Substitutions in a nanobody against peptide-methionine (R)-S-oxide reductase

The target is peptide-methionine (R)-S-oxide reductase from green plants (Viridiplantae).

Target sequence: MAKLNTHTPESEWQKVLSKEEYYVLRQKGTERPGTGKFNKHSEPGTYNCKGCGTALYTSEMKFDSGCGWPAFWDEIPGAIDRHPCPGKKHVEITCKNCGGHLGHVFSKRQLHGAPQPKERHCVNSVSLDFVPKE

Starting nanobody, numbered sequentially along the chain: QVQLVESGGGLVQAGGSLRLSCAASGFDASTNNMGWYRQAPGKQRELVAAIMKVGWIVYADFVKGRFTISRGNAKNTVYLQMNSLSVEDTAVYYCATVLFDEETDRSEWYWGQGTQVTVSS

Folding the sequences together gives this model.
């Protein structure tokens, strides 16, 4: 199986992704809150990039943040690329391997008023695929 | 000061084995997620294996049971045991971690300089 990456032409992305997947992963779209299949998902395994298949998060990192999207408090090291924008409170996150848009990460200081991990990744379900443990 | 130093690379014949070491300093590797990555000439850096602070281990699909990541007891060290090596495993191997930086209010990557693994046919 050929792995998609940052060198893959957009035409190849369009052949393997649905319209919604392409909109989110390649055009930086955001799925509607509460609609993603992994929003309430709870099963041992890894959450992998839907575009290229690289592992991004483990199920132990997932928690219910109430934000309407899958939320993770940690990451597999080196799997996530961060794109801060000056003056913005949140930071875009992408898959390091293929550049696919995942969502945004927020720091604890940005999420005051409740107990929070140091960071919260809010990730579109459409950007993820799940691989069960075993 | 955060440092990661890889060692154990070298030249090996196909089918052989190598054990890579990553010595960490400036932070406690046992309480942080640690990863091994590789980059072959002309290719992007890719995950090989990661070990989470809670003990969860992740391997890339291409590992196919050939490699094992582990932590060193009390040595602040992470290992990658590589068996059944093939020419396709030729790359520079990097150790990496992500640590939260209070000054920037976000996580930052740290990488070693890498160790070369060359598999000859």
């Amino acid at each position: 199986m050929a792995k998609l990456n940052t060198h893959t032409p957009e035409s190849e992305w369009q052949k393997v992704l649905s319209k919604e997947e392409y909109y989110v992963l390649r055009q930086k779209g955001t799925e509607r809150p509460g609609t993603g299949k992994f929003n309430k998902h709870s099963e041992p395994g890894t959450y992998n990039c839907k575009g290229c298949g690289t592992a991004l998060y483990t199920s132990e990192m997932k928690f219910d943040s109430g934000c309407g999207w899958p939320a993770f408090w940690d990451e597999i090291p080196g799997a996530i690329d961060r794109h801060p924008c000056p003056g913005k409170k949140h930071v875009e996150i992408t898959c390091k391997n293929c550049g696919g848009h995942l969502g945004h990460v927020f720091s604890k200081r940005q999420l005051h008023g409740a107990p929070q991990p140091k960071e919260r990744h809010c990730v579109n379900s459409v950007s993820l695929d799940f691989v069960p443990k075993e | 000061q955060v440092q990661l130093v890889e060692s154990g690379g070298g030249l090996v014949q196909a089918g052989g084995s190598l054990r890579l070491s990553c010595a960490a300093s400036g932070f406690d590797a046992s309480t942080n997620n640690m990863g091994w990555y590789r980059q072959a000439p002309g290719k992007q850096r890719e995950l090989v294996a990661a070990i989470m602070k809670v003990g969860w281990i992740v391997y890339a699909d291409f590992v196919k049971g050939r490699f094992t990541i582990s932590r060193g007891n009390a040595k602040n060290t992470v290992y990658l045991q590589m068996n059944s090596l093939s020419v396709e495993d030729t790359a520079v191997y990097y150790c990496a971690t992500v640590l939260f930086d209070e000054e920037t209010d976000r996580s930052e990557w740290y990488w070693g300089q890498g160790t070369q693994v060359t598999v000859s046919s």

All structures and outcomes described here are computational predictions about the binding interface, and none has been measured.

Round 1. R106K exchanges arginine for lysine in the binder's CDR3, where the arginine only grazes target P84 and E119. Next to the starting design, the variant is predicted to bind far worse. It cannot be placed reliably on the target, and the arginine's faint contacts do not explain so large a loss. R106 stays.

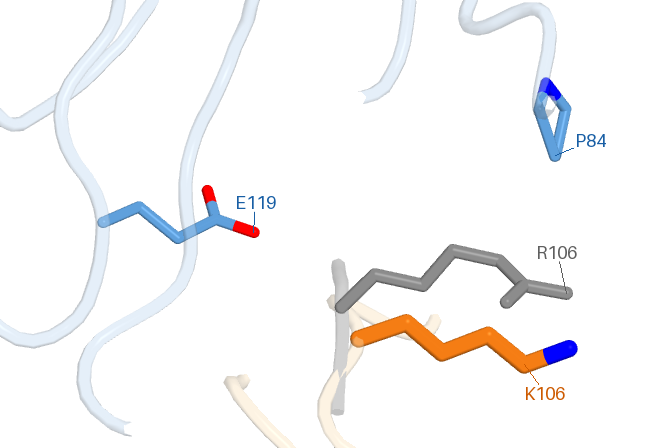
R106K beside target P84 and E119, with the old side chain in gray, the new one in orange and target residues in blue. Here and below, any dashes link polar atoms that lie close in one sampled model; a bond that most other predictions lack is treated as absent in the text.

Round 2. S107I replaces a CDR3 serine whose backbone and side chain both hydrogen-bond to target E119. Should the binder carry S107I, its predicted affinity falls sharply, so the serine is kept. No dependable binding arrangement emerges. A branched, nonpolar side chain may be a poor neighbour for the charged glutamate.

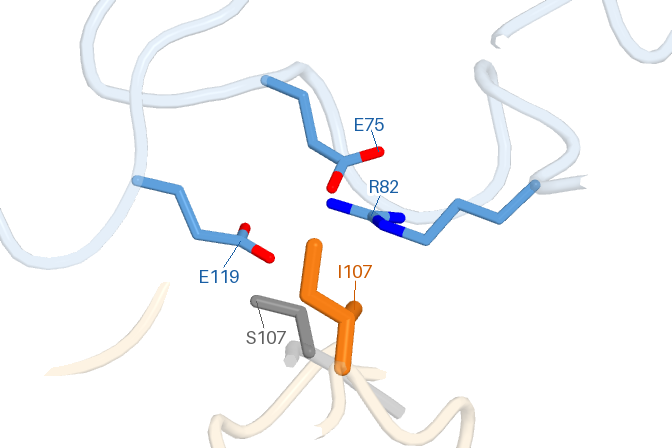
S107I, with the variant laid onto the earlier design's pose, near target E75, R82 and E119.

Round 3. V58M lengthens a CDR2 side chain that rests against target T46 and I76. Carrying V58M, the modelled complex appears far less stable than the best design so far, and the valine remains. The variant's position on the target is uncertain. Methionine is also hydrophobic, so the difficulty may lie in its length and shape.

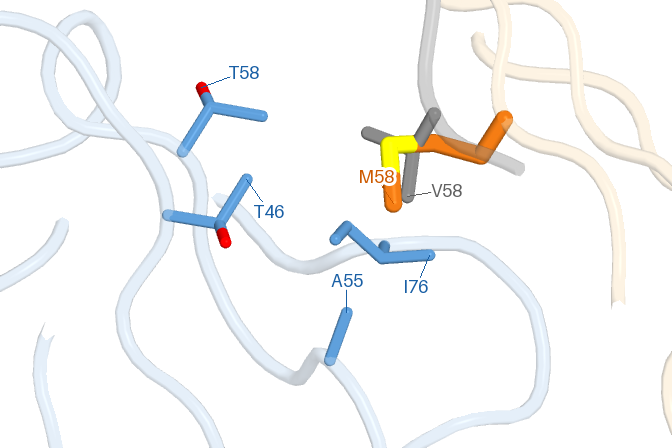
V58M among target T46, A55, T58 and I76.

Round 4. A50V enlarges a CDR2 alanine in marginal contact with target I76 and P77. The prediction makes A50V a loser for binding by a wide margin, and it is set aside. The nanobody finds no well-defined placement, possibly because valine's extra methyl groups crowd the site. Light contact need not mean spare room.

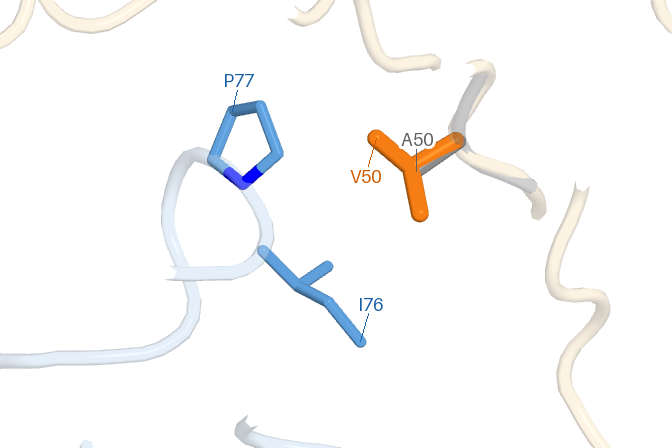
A50V, superimposed on the earlier design's pose, beside target I76 and P77.

Round 5. F100P puts proline in place of a CDR3 phenylalanine that lies against target K118 and E119. Under this substitution, interaction with the target is expected to be strongly disfavoured, and F100 is retained. No trustworthy complex is obtained. Proline removes the aromatic surface and also restricts the loop's backbone, and either change could be responsible.

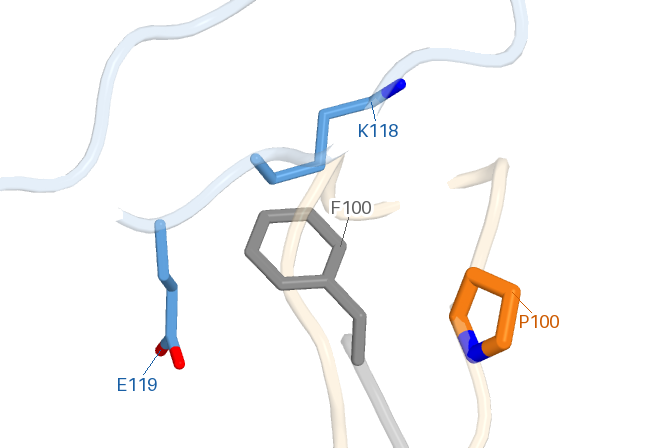
F100P next to target K118 and E119.

Round 6. V54R introduces a long, positive side chain in CDR2, where valine only brushes target E60. Compared with the best design so far, the variant is predicted to bind better, and V54R is carried forward. The arginine settles against target W73, while binder K53 gives up its own contact with that residue. The likely advantage is reach, perhaps helped by a positive charge near the aromatic ring and the acidic E60.

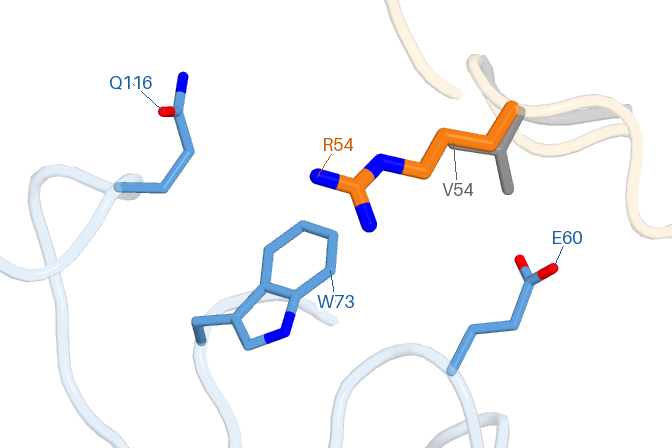
V54R with target E60, W73 and Q116.

Round 7. D105G removes a CDR3 side chain that hydrogen-bonds to target S107 and lies against target R109 in a salt bridge. With D105G added to the V54R design, computed affinity falls steeply, so the aspartate stays. Glycine merely skims target S107, R109 and E119. Elsewhere, binder Q44, L47 and M52 lose contacts with target N97, I76 and P77, respectively. The aspartate probably anchors the loop in a way that helps seat the whole nanobody.

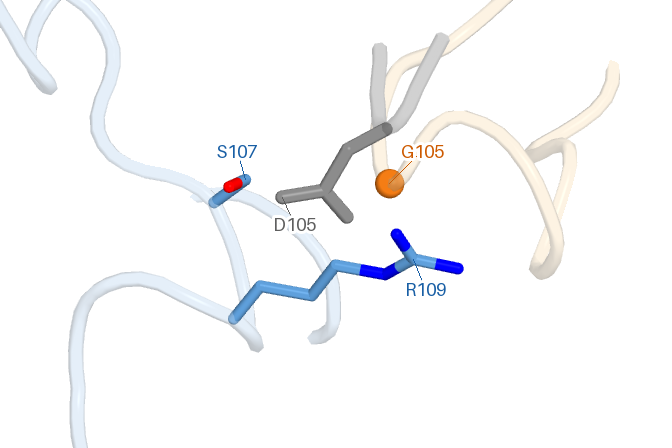
D105G opposite target S107 and R109.

Round 8. V98L extends a CDR3 valine that nestles against target E75 and P77. With leucine here, the predicted complex appears much less stable than the best design so far, and the substitution is dropped. The binding geometry becomes unreliable. As at binder position 58, a compact valine may fit where a longer hydrophobic side chain cannot.

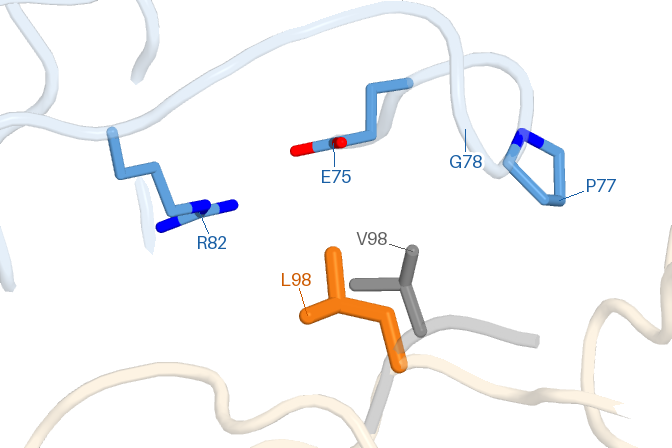
V98L among target E75, P77, G78 and R82.

Round 9. M52T shortens a CDR2 methionine that stretches across target T58, M61, I76 and P77. M52T counts as a predicted loser for binding, and the methionine is kept. Threonine instead touches target E60 and hydrogen-bonds to it, while binder Q44 loses its bond to the backbone of target N97. The new polar contact apparently cannot repay the loss of a broad, largely hydrophobic one.

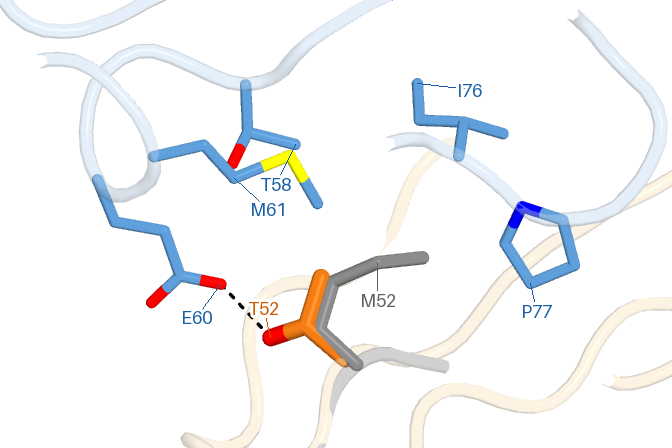
M52T with target T58, E60, M61, I76 and P77.

Round 10. W56R replaces a CDR2 tryptophan that covers target P44, G45, T58, E60 and K133. In this variant, interaction with the target is predicted to be heavily disfavoured, so W56 remains. Arginine keeps contact with target T58, hydrogen-bonds to the G45 backbone and forms a salt bridge with E60. However, binder V98, E102 and W109 lose contacts with target P77, K118 and K96, respectively. The flat indole ring probably provides a fit that a flexible, charged side chain cannot reproduce.

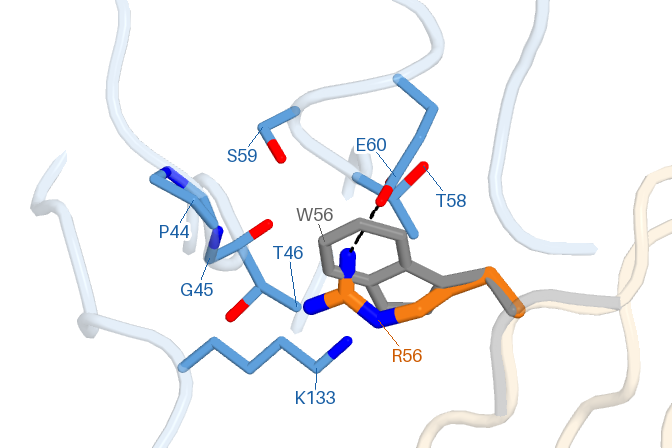
W56R against target P44, G45, T46, T58, S59, E60 and K133.

Round 11. W109T replaces a CDR3 tryptophan that lies against target G78, I80 and K96 and hydrogen-bonds to the I80 backbone. Next to the best design so far, the variant is predicted to bind better, and W109T is carried forward with V54R. Threonine makes only glancing contact with target G78, so the contacts do not explain the gain. One possibility is that the bulky ring hinders the seating of neighbouring residues.

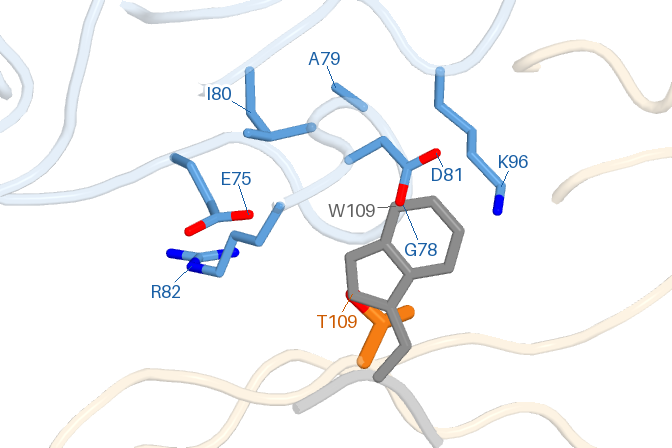
W109T near target E75, G78, A79, I80, D81, R82 and K96.

Round 12. G35A adds a methyl group in CDR1, where glycine scarcely reaches target P77. Should the V54R/W109T binder also carry G35A, its predicted affinity holds about steady, and the substitution is not adopted. Alanine sits against target P77, but binder M52 loses its contact with the same proline. The gain and the loss may simply cancel.

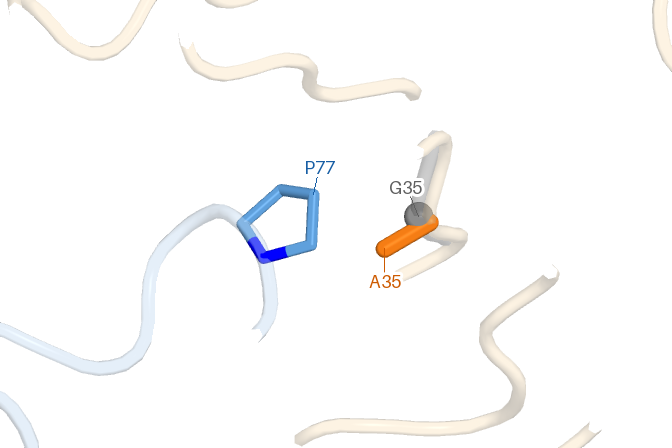
G35A beside target P77.

Round 13. E102W replaces a CDR3 glutamate that forms a salt bridge with target K118 in the best design so far. Carrying E102W, the modelled complex appears about as stable as before, and the glutamate stays. Tryptophan leans against the same lysine. Because lysine offers a hydrocarbon stem as well as a charged tip, contact with a ring may compensate for the lost ion pair.

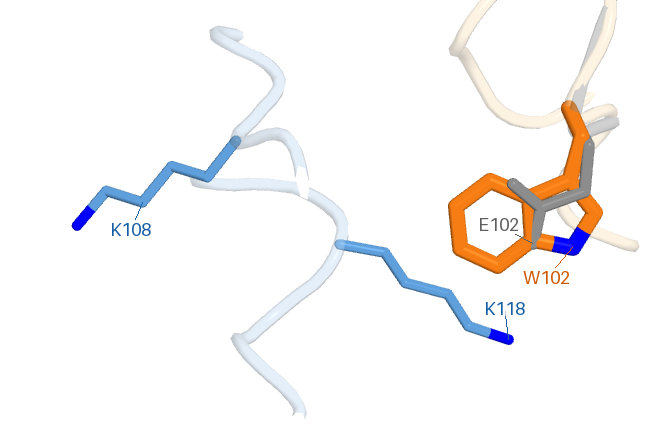
E102W with target K108 and K118.

Round 14. R54K puts lysine in place of the CDR2 arginine, which now contacts both target E60 and W73. The prediction makes R54K roughly neutral for binding, so the arginine is retained. Lysine keeps the contact with target W73, though not with E60. Together with round 6, this suggests that a long, positive side chain reaching W73 is sufficient here.

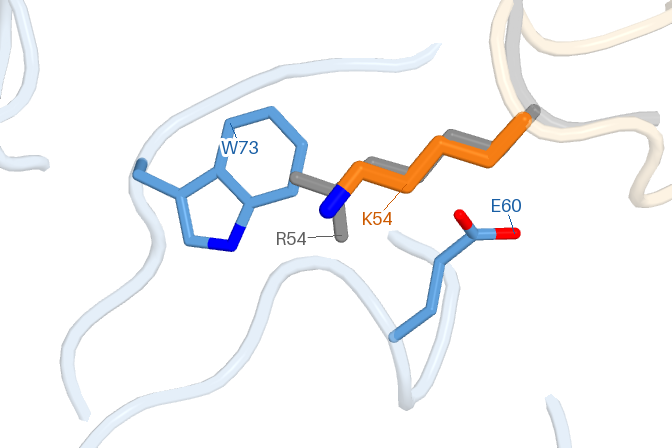
R54K beside target E60 and W73.

Round 15. S107K places lysine at the CDR3 serine that hydrogen-bonds to target E119 through backbone and side chain. Under this substitution, interaction with the target is expected to be largely unaffected, and the serine stays. Lysine preserves the backbone bond to target E119 and lies along that residue, adding a salt bridge with target D74 and a hydrogen bond to the W73 backbone. These additions may only offset the lost hydroxyl bond and the cost of ordering a flexible chain. Isoleucine's result in round 2 thus probably reflects branching or nonpolar character more than size.

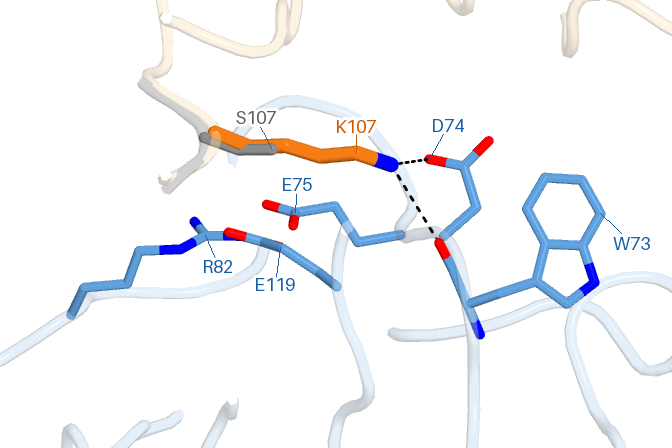
S107K among target W73, D74, E75, R82 and E119.

The best design of the series is V54R/W109T. It is predicted to bind far better than the starting nanobody, and its interface is modelled with confidence.

Final sequence: QVQLVESGGGLVQAGGSLRLSCAASGFDASTNNMGWYRQAPGKQRELVAAIMKRGWIVYADFVKGRFTISRGNAKNTVYLQMNSLSVEDTAVYYCATVLFDEETDRSETYWGQGTQVTVSS

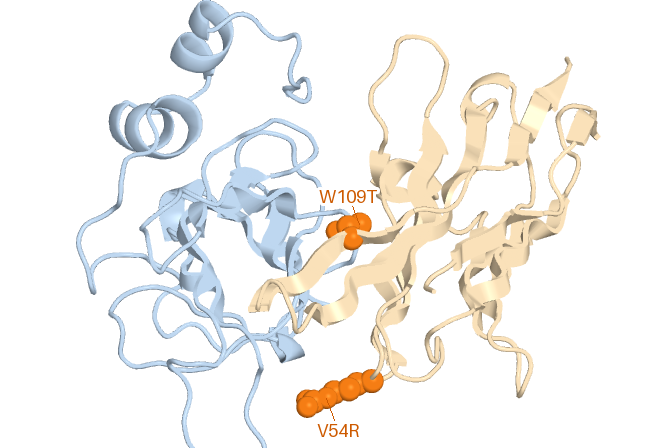
The whole final complex, with the target in pale blue, the binder in pale orange and the V54R/W109T side chains as orange spheres.

The predictions favour a binder that fits closely around the target loop from W73 to A79. Binder N33 and Y37 hydrogen-bond to this loop, K53 pairs with its D74, and L47 and W111 add nonpolar contact, although none of these positions is varied here. Among the binder positions tested, the loop and its surroundings suit compact A50, V58 and V98, a flexible hydrophobic M52, a broad aromatic W56, and arginine or lysine at 54. At binder position 109, threonine is favoured over tryptophan, while 35 accepts glycine or alanine.

Toward target S107, R109, K118 and E119, the predictions favour a CDR3 with aromatic F100 and acidic D105, and with R106 retained despite its faint contacts. Binder position 102 accepts glutamate or tryptophan, and 107 accepts serine or lysine. The changes to avoid in the binder are extra bulk at 50, 58 or 98, proline at 100, glycine at 105, lysine at 106, isoleucine at 107, and any exchange of the broad contacts at 52 or 56 for polar bonds like those tried here.